Side-chain requirements of a minibinder against the disulfide oxidoreductase YuzD

The starting design was a 94-residue helical minibinder, modelled with its first and third helices lying against a surface of YuzD made mostly of loops.

Target sequence: MNKENVTITVYGADQRCASCVNAPGSKETYEWLQAAIGRKYGNEEITYRYIDIFTAEEDEYTEKIMEDELFYPLVLVEGEIAGEGDPRLKSVYQHLEKHGLSAQEG

Starting binder sequence: HPLTEREREMVERFKRRILEQFAALLKRQGLELSERSVERLTAFVQETLIRAIRERPGESERAIFQEANQAGMQFAGPLLREDEAEEAARAAAR

Here is the predicted structure of the unmutated complex.
Amino acid sequence: MNKENVTITVYGADQRCASCVNAPGSKETYEWLQAAIGRKYGNEEITYRYIDIFTAEEDEYTEKIMEDELFYPLVLVEGEIAGEGDPRLKSVYQHLEKHGLSAQEG
Amino acid sequence: HPLTEREREMVERFKRRILEQFAALLKRQGLELSERSVERLTAFVQETLIRAIRERPGESERAIFQEANQAGMQFAGPLLREDEAEEAARAAAR
């Protein structure tokens, strides 16, 4: 029943890039982000969405990824890009705190 | 089978474009790859382009570019982390 959560959206590809065997998949990245963020901020203020770029309805971001303007996995916090290609936790955390989240205190 | 001269030229063109795009992306994020990591990324991108051409004869140039471009970006992530770990180790070694 949360109404005002910060939304984290990850655009990814469930289809394997045949040449991407040495990198984590988009879904693995999404799951890892959820675990790390959940440990630091908890889950009560955050909503997570995963969007497969090949099966979801087209939007601005799926189109940009398909046109090589952005790289997946693409991480948005609300509507701002917090990471692309190889998202970095430090950048994601900075965007979460910019949108009002505070790390849980021990 | 060997690449035609046209295919070899395409590999060079796409490799250069991909590496330029990656450098621009990393610069926007305040990041930079070491020279060694750039060499490894360059080799990976070249091998990926060549493999895509060989395994998908008749595939469009756009699809070949997209494969190598996305794979190259995902390959670069670990290289960045290795470069950062090496810098941190040097800073800590006193």
């Amino acid at each position: 029943m949360n109404k005002e959560n910060v939304t984290i959206t990850v655009y990814g590809a469930d289809q394997r890039c045949a040449s991407c065997v040495n990198a984590p998949g988009s879904k693995e990245t999404y799951e890892w982000l959820q675990a790390a963020i959940g440990r630091k901020y908890g889950n009560e203020e955050i909503t997570y969405r995963y969007i497969d770029i090949f099966t979801a309805e087209e939007d601005e971001y799926t189109e940009k990824i398909m046109e090589d303007e952005l790289f997946y996995p693409l991480v948005l916090v609300e509507g701002e890009i917090a990471g692309e290609g190889d998202p970095r936790l430090k950048s994601v955390y900075q965007h979460l705190e910019k949108h009002g989240l505070s790390a849980q205190e021990g | 089978h060997p690449l035609t001269e046209r295919e070899r030229e395409m590999v060079e063109r796409f490799k250069r474009r991909i590496l330029e795009q990656f450098a621009a992306l990393l610069k926007r994020q305040g990041l930079e790859l070491s020279e060694r990591s750039v060499e490894r990324l360059t080799a990976f991108v070249q091998e990926t382009l060549i493999r895509a051409i060989r395994e998908r004869p008749g595939e469009s140039e756009r699809a070949i570019f997209q494969e190598a471009n996305q794979a190259g970006m995902q390959f670069a992530g670990p290289l960045l982390r290795e470069d950062e770990a090496e810098e941190a180790a040097r800073a800590a070694a006193r």

Helix 3 supplied most of the interface. Its E67, A71 and Q74 met the target loop running from C17 to A23, its F65, Q66, N69 and Q70 followed the target from M66 to Y72, and its R81 and E84 formed salt bridges with target D86 and R88. The ring of target F71 lay among binder N69 and M73 and, from helix 1, F22 and L25.

Every structure and outcome described here was computed, and none was measured in a laboratory. Each step compared one binder mutation with the reference, the best design up to that point, and only an improvement was carried forward.

1. The predicted interaction of the Q70I variant lost strength against the reference. In helix 3, Q70 had rested against target Y72 and hydrogen-bonded to its backbone. With isoleucine, the binder could not be placed reliably, so the cause is uncertain, although a branched hydrocarbon side chain cannot form that bond.

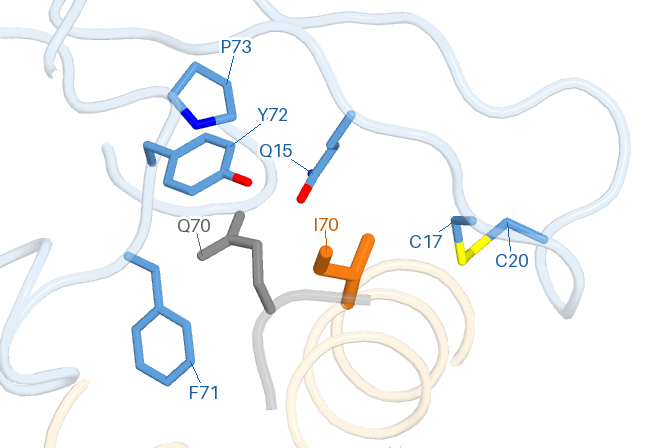
Q70I near target C17, C20 and Y72, with the old side chain in gray, the new one in orange and target residues in blue. Throughout, dashed lines are the polar contacts of just the one model drawn; some don't hold up in repeat predictions, and the text doesn't count them.

2. N69R was expected to improve binding greatly. The asparagine in helix 3 had touched only target F71. Arginine kept that contact, reached target D68 and hydrogen-bonded to the backbone of D68 and L70, probably because its long chain could deliver a guanidinium group to the loop's carbonyl oxygens. Binder Q21 and L31 also gained contacts, while Q66 lost its bond to target M66. This variant became the reference.

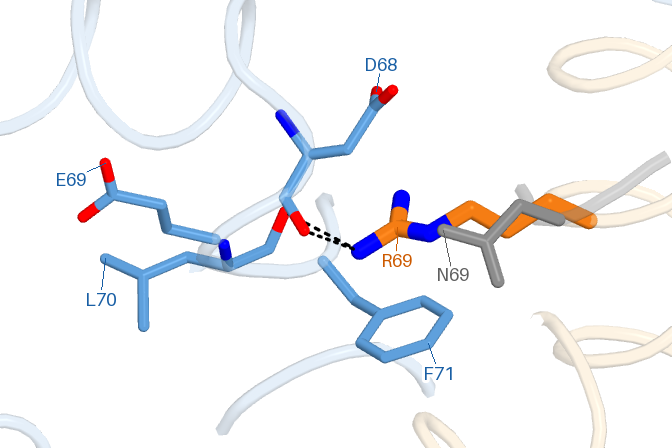
N69R beside target D68, E69, L70 and F71.

3. The binder received Q74V, and the predicted outcome for binding was essentially no change. Valine lay against target C20 and A23 as glutamine had, suggesting that this helix 3 site did not need an amide. Binder Q70 lost its hydrogen bond to target Y72 without evident cost, so that bond alone may not explain step 1.

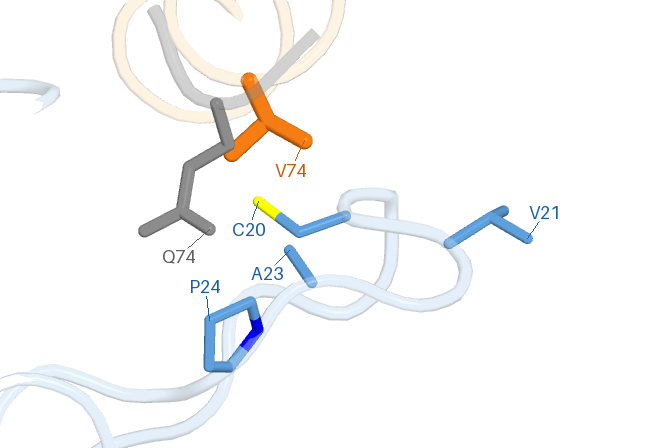
Q74V beside target C20, V21, A23 and P24.

4. Introducing A71I gave much looser predicted binding. Alanine in helix 3 had touched target S19, and isoleucine extended to C17 and C20 as well. However, binder E67 lost contact with target A18 and S19, and binder Q74 with target C20. The added bulk probably kept these neighbours from settling against the loop.

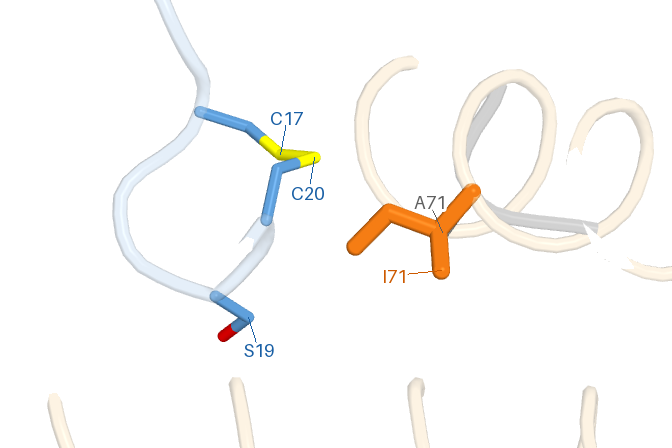
A71I beside target C17, S19 and C20.

5. The modelled grip of the Q21F variant on the target loosened. Phenylalanine in helix 1 retained the glutamine's contact with target F71 and added D68. Binder R28 gained a backbone bond to target E69, but binder R69 exchanged its backbone bond to target D68 for a salt bridge, and binder Q70 left target Y72. The ring apparently disturbed more useful contacts than it supplied.

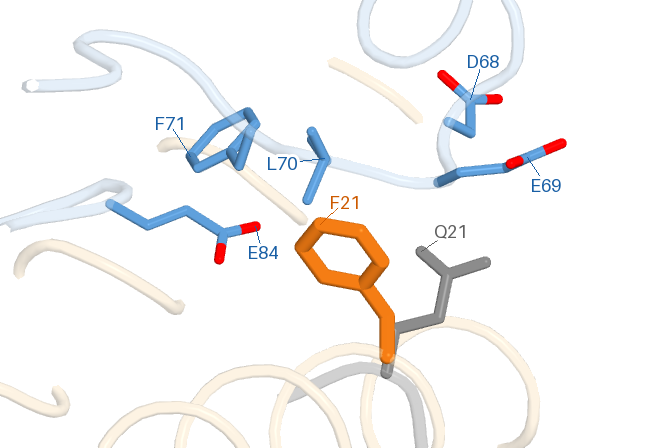
Q21F beside target D68, E69 and F71.

6. The computed interaction of the R69E variant lost much of the reference's strength. No dependable bound arrangement emerged, so the new contacts are unknown. Glutamate cannot donate the hydrogen bonds that arginine had made to the target backbone, and its charge would plausibly be repelled by target D68.

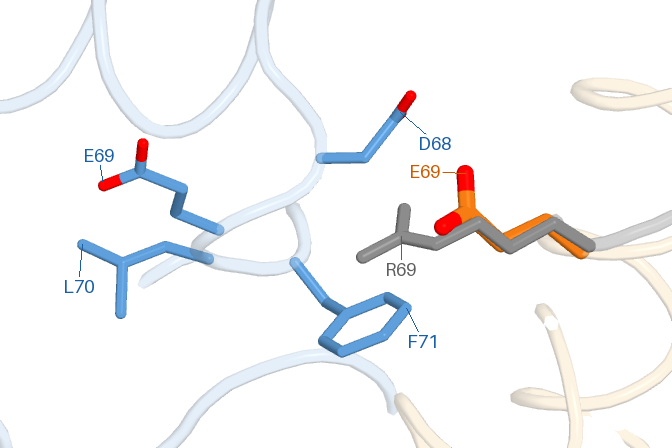
R69E with the target loop from D68 to F71.

7. R69K was expected to weaken binding greatly. Lysine preserved the positive charge, touched target F71 and formed a salt bridge with target D68, as did binder R17. The bonds to the backbone of target D68 and L70 were gone, however. Charge alone therefore seemed a poor substitute for arginine's reach and its flat array of hydrogen-bond donors.

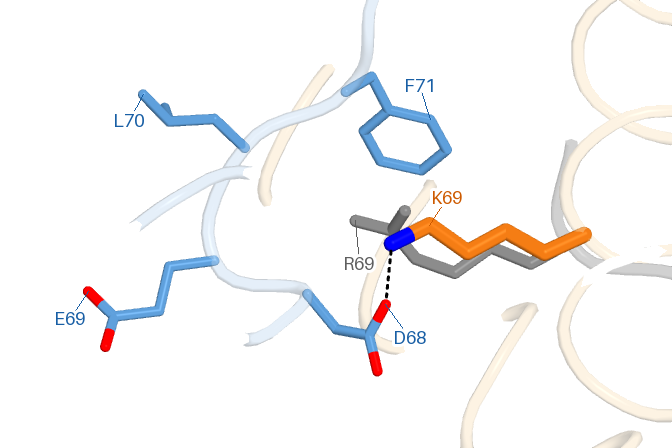
R69K beside target D68, L70 and F71.

8. The mutation F22I was made, and the predicted outcome was an improvement in binding. Both side chains reached from helix 1 to target F71, and no other contact changed, so the contacts do not explain the gain. The smaller isoleucine may have fitted more comfortably beside the ring. The reference now carried N69R and F22I.

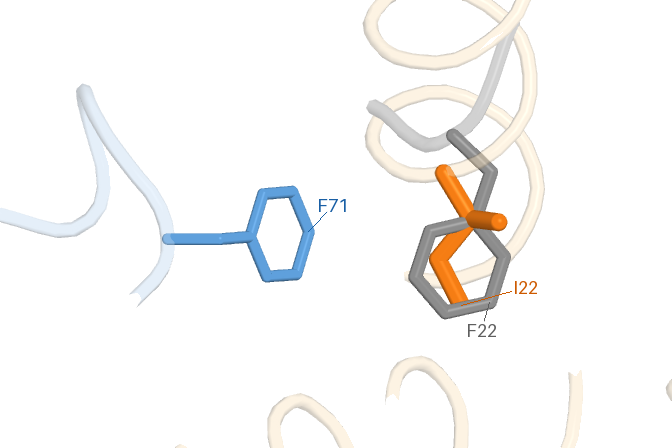
F22I beside target F71.

9. With Q21N introduced, predicted binding held steady. The shorter amide still reached target F71, which suggests some latitude in length at this position. Binder R17 gained a salt bridge with target D68 and binder Q70 a contact with target C20, without any clear net benefit. Glutamine was retained.

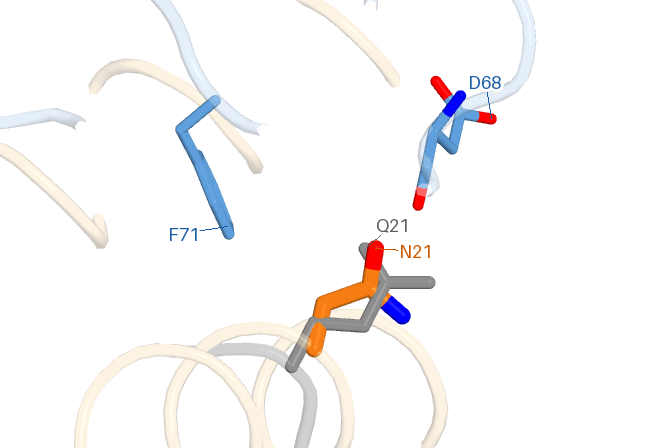
Q21N beside target D68 and F71.

10. The predicted grip of the L25Y variant loosened sharply. Like leucine, tyrosine reached from helix 1 to target F71 and E84, and it added a hydrogen bond to the backbone of the latter. Binder E67 also gained a backbone bond to target A18, but binder Q21 lost target F71. Crowding around F71 may have outweighed the new bonds, though the contacts hardly account for so large a decline.

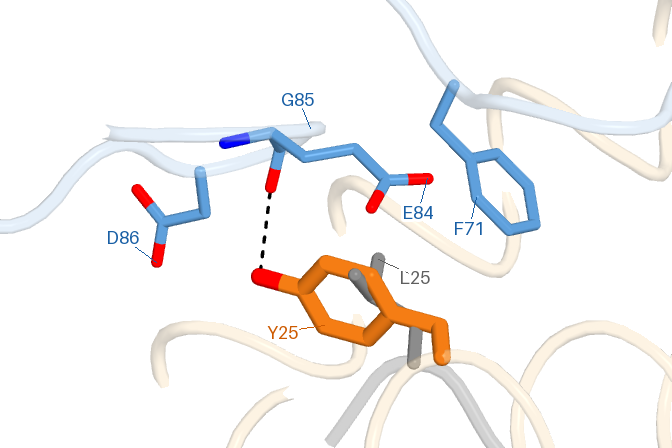
L25Y beside target F71, E84, G85 and D86.

11. The modelled interaction of the Q66E variant lost strength against the reference. There, Q66 in helix 3 had hydrogen-bonded to target D68 and, once again, to the backbone of target M66. Glutamate made neither bond and placed a negative charge close to D68. Repulsion and the loss of a donor were the likely causes, despite a new salt bridge between binder R69 and that aspartate.

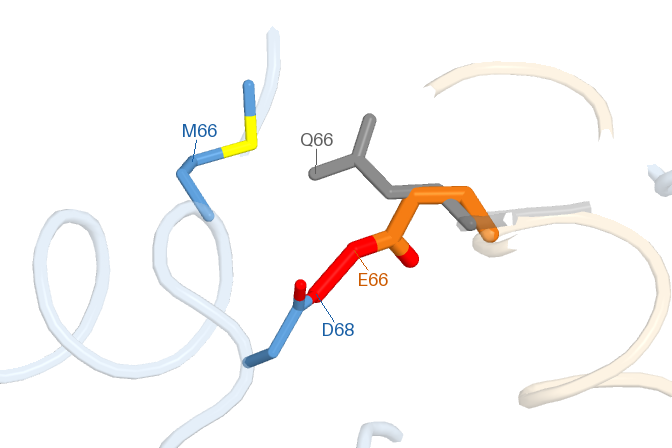
Q66E beside target M66 and D68.

12. R69I was expected to weaken binding severely. The binder's position became too uncertain for contacts to be assigned. Short, branched and nonpolar, isoleucine presumably offered no replacement for arginine's bonds to the backbone of target D68 and L70.

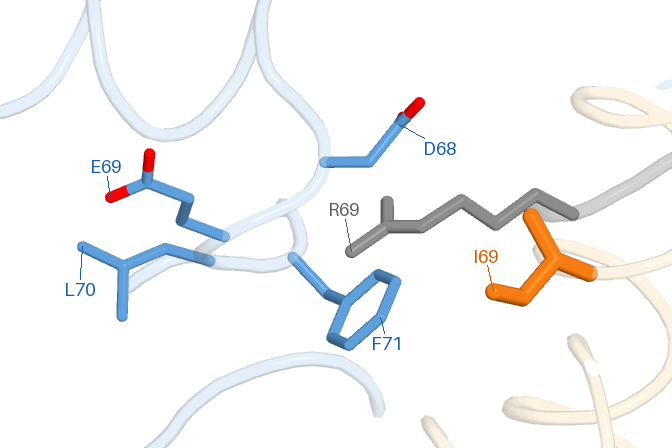
R69I with target D68, E69, L70 and F71.

13. The binder received E67D, and the computed outcome for binding was an improvement. Although well engaged in the starting design, this helix 3 glutamate only grazed target A18 in the reference. Aspartate sat against target A18 and S19, hydrogen-bonding to their backbone and to the serine side chain, while binder Q70 gained contact with target C20. The shorter chain probably set the carboxylate at a better distance from the loop's backbone NH groups. E67D joined the reference.

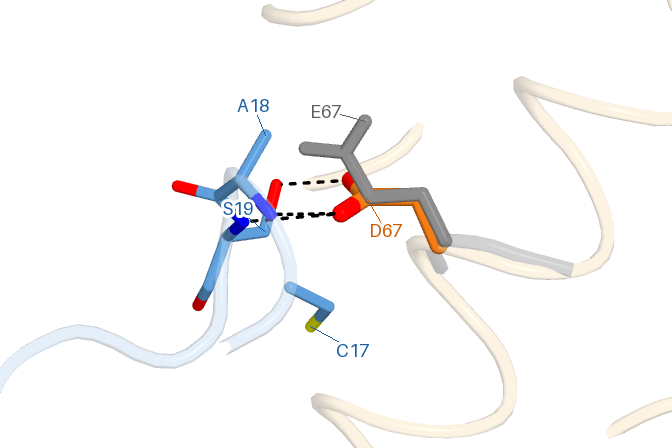
E67D beside target C17, A18 and S19.

14. Introducing R69L gave far looser modelled binding. Leucine still touched target D68 and F71 but made no bonds to the backbone. Binder Q21 and I22 both lost target F71, although binder Q21 and R28 found the backbone of target D68 and E69, respectively. As the lysine variant had suggested, touching this loop seemed insufficient without arginine's hydrogen bonds.

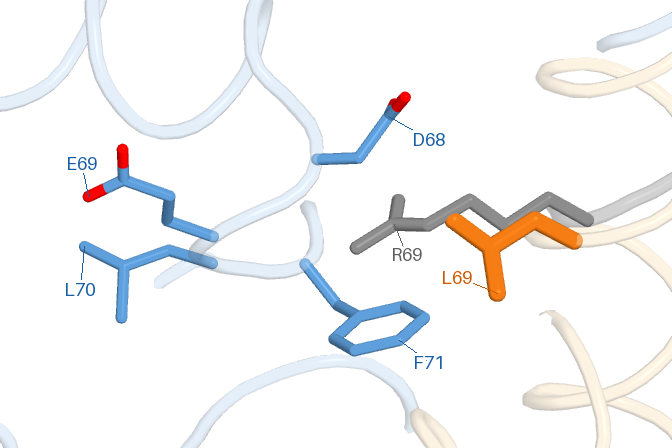
R69L with the target loop from D68 to F71.

15. The computed grip of the D67Q variant loosened greatly. Glutamine made no lasting contact with the target, giving up the aspartate's bonds to target A18 and S19. Binder Q29 also lost its bond to target E84, and binder Q66 its bonds to target M66 and D68. A longer, neutral side chain apparently failed to anchor the loop, with effects across the interface.

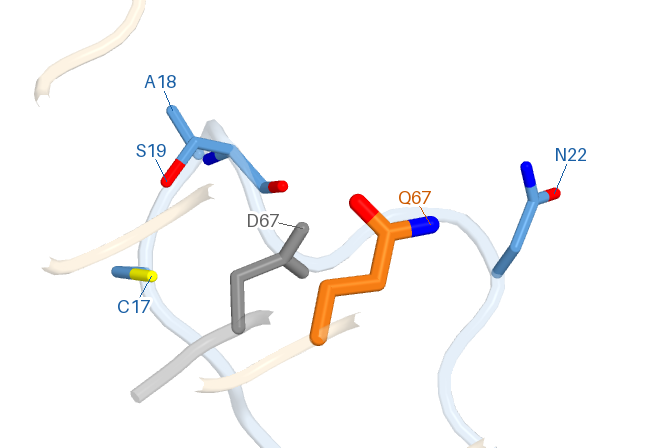
D67Q beside target C17, A18, S19 and N22.

16. The predicted interaction of the D67V variant lost a great deal of strength. Valine did not stay engaged with the target, binder Q70 parted from target C17 and C20, and binder Q29 lost its bond to target E84. Because valine is also short, the aspartate's advantage probably lay in combining short reach with a charged hydrogen-bond acceptor.

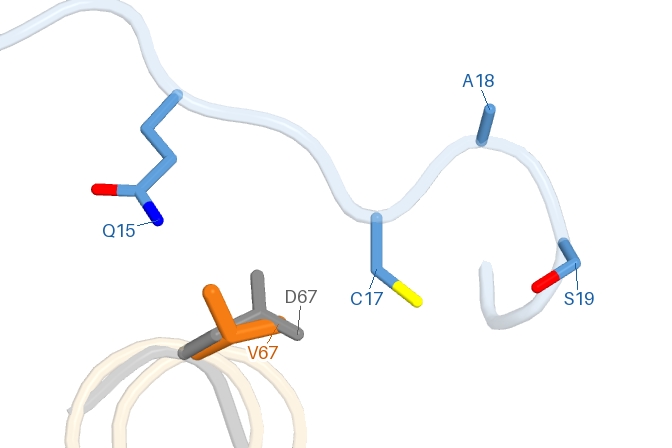
D67V beside target Q15, C17, A18 and S19.

17. Q66K was expected to leave binding much as it was. Lysine kept the bond to the backbone of target M66 and replaced the hydrogen bond to target D68 with a salt bridge. Taken with step 11, this suggested that the site accepted a neutral or positive donor about equally but disfavoured an acid. Glutamine remained in the reference.

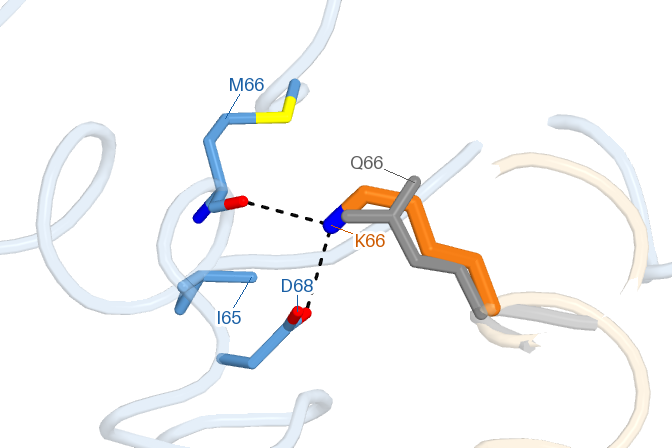
Q66K beside target I65, M66 and D68.

18. The mutation R28I was made, with no appreciable change in predicted binding. Arginine in helix 1 had formed a salt bridge with target E84, whereas isoleucine found no consistent partner. The bridge apparently contributed little, as is common for ion pairs that compete with water.

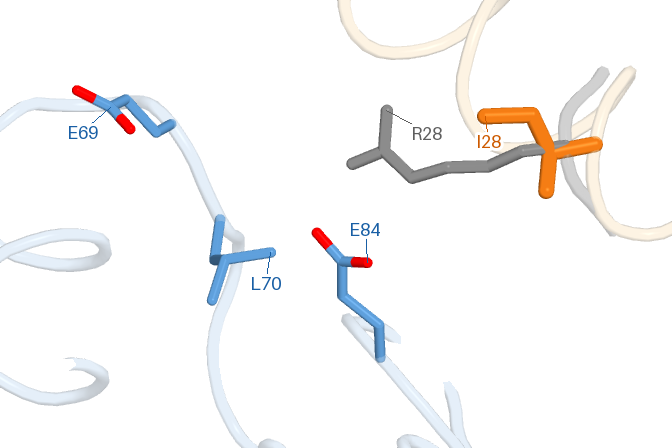
R28I with target E69, L70 and E84.

19. With L25A introduced, modelled binding held steady. Alanine kept contact with target F71 but no longer reached target E84, and binder R28 gained a bond to the backbone of target E69. Compared with step 10, the result suggested that this position tolerated losing bulk much better than gaining it. Leucine was retained.

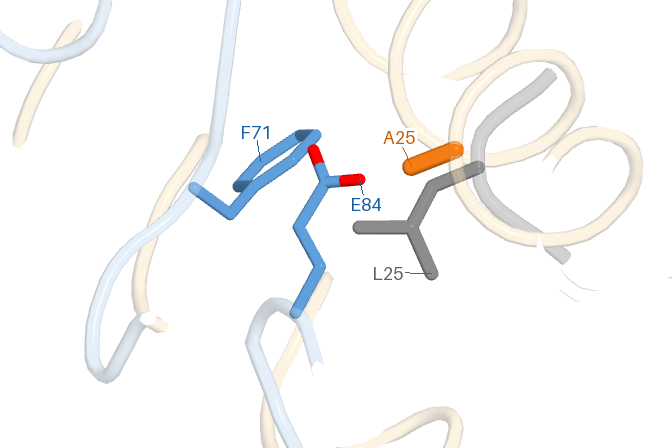
L25A beside target F71 and E84.

The best design of the series was the reference established in step 13, carrying F22I, E67D and N69R. It was predicted to bind far better than the starting design, and its interface was modelled with confidence.

Final binder sequence: HPLTEREREMVERFKRRILEQIAALLKRQGLELSERSVERLTAFVQETLIRAIRERPGESERAIFQDARQAGMQFAGPLLREDEAEEAARAAAR

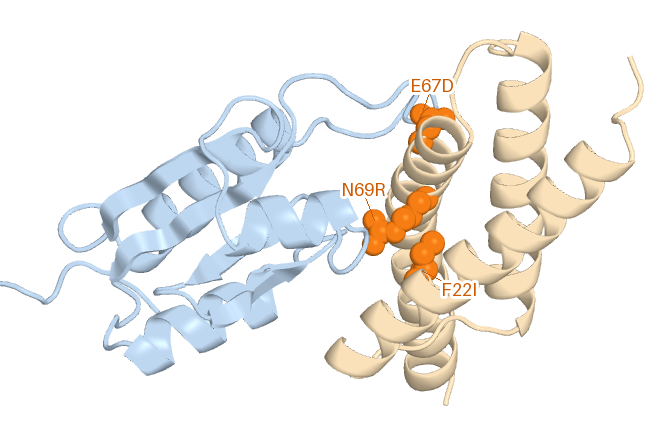
The whole final complex, with the target in pale blue, the binder in pale orange and the side chains that differ from the start as orange spheres.

The predictions favoured a binder whose helix 3 hydrogen-bonded to the backbone of the target's loops. Binder position 69 called for arginine, directed at target D68 and L70, and position 67 for aspartate, directed at target A18 and S19. Every alternative tried at either site fared worse, even those of the same charge. Nearby on the binder, the predictions preferred glutamine to isoleucine at 70, a small residue at 71 and a hydrogen-bond donor at 66.

Around target F71, they favoured binder side chains of modest size: isoleucine at 22, leucine or alanine at 25, and glutamine or asparagine at 21. Binder positions 28 and 74 each tolerated the nonpolar replacement tried. The features to avoid, on these predictions, were aromatic rings at binder positions 21, 22 and 25, bulk at 71, acids facing target D68, and any loss of the backbone hydrogen bonds made by binder D67 and R69.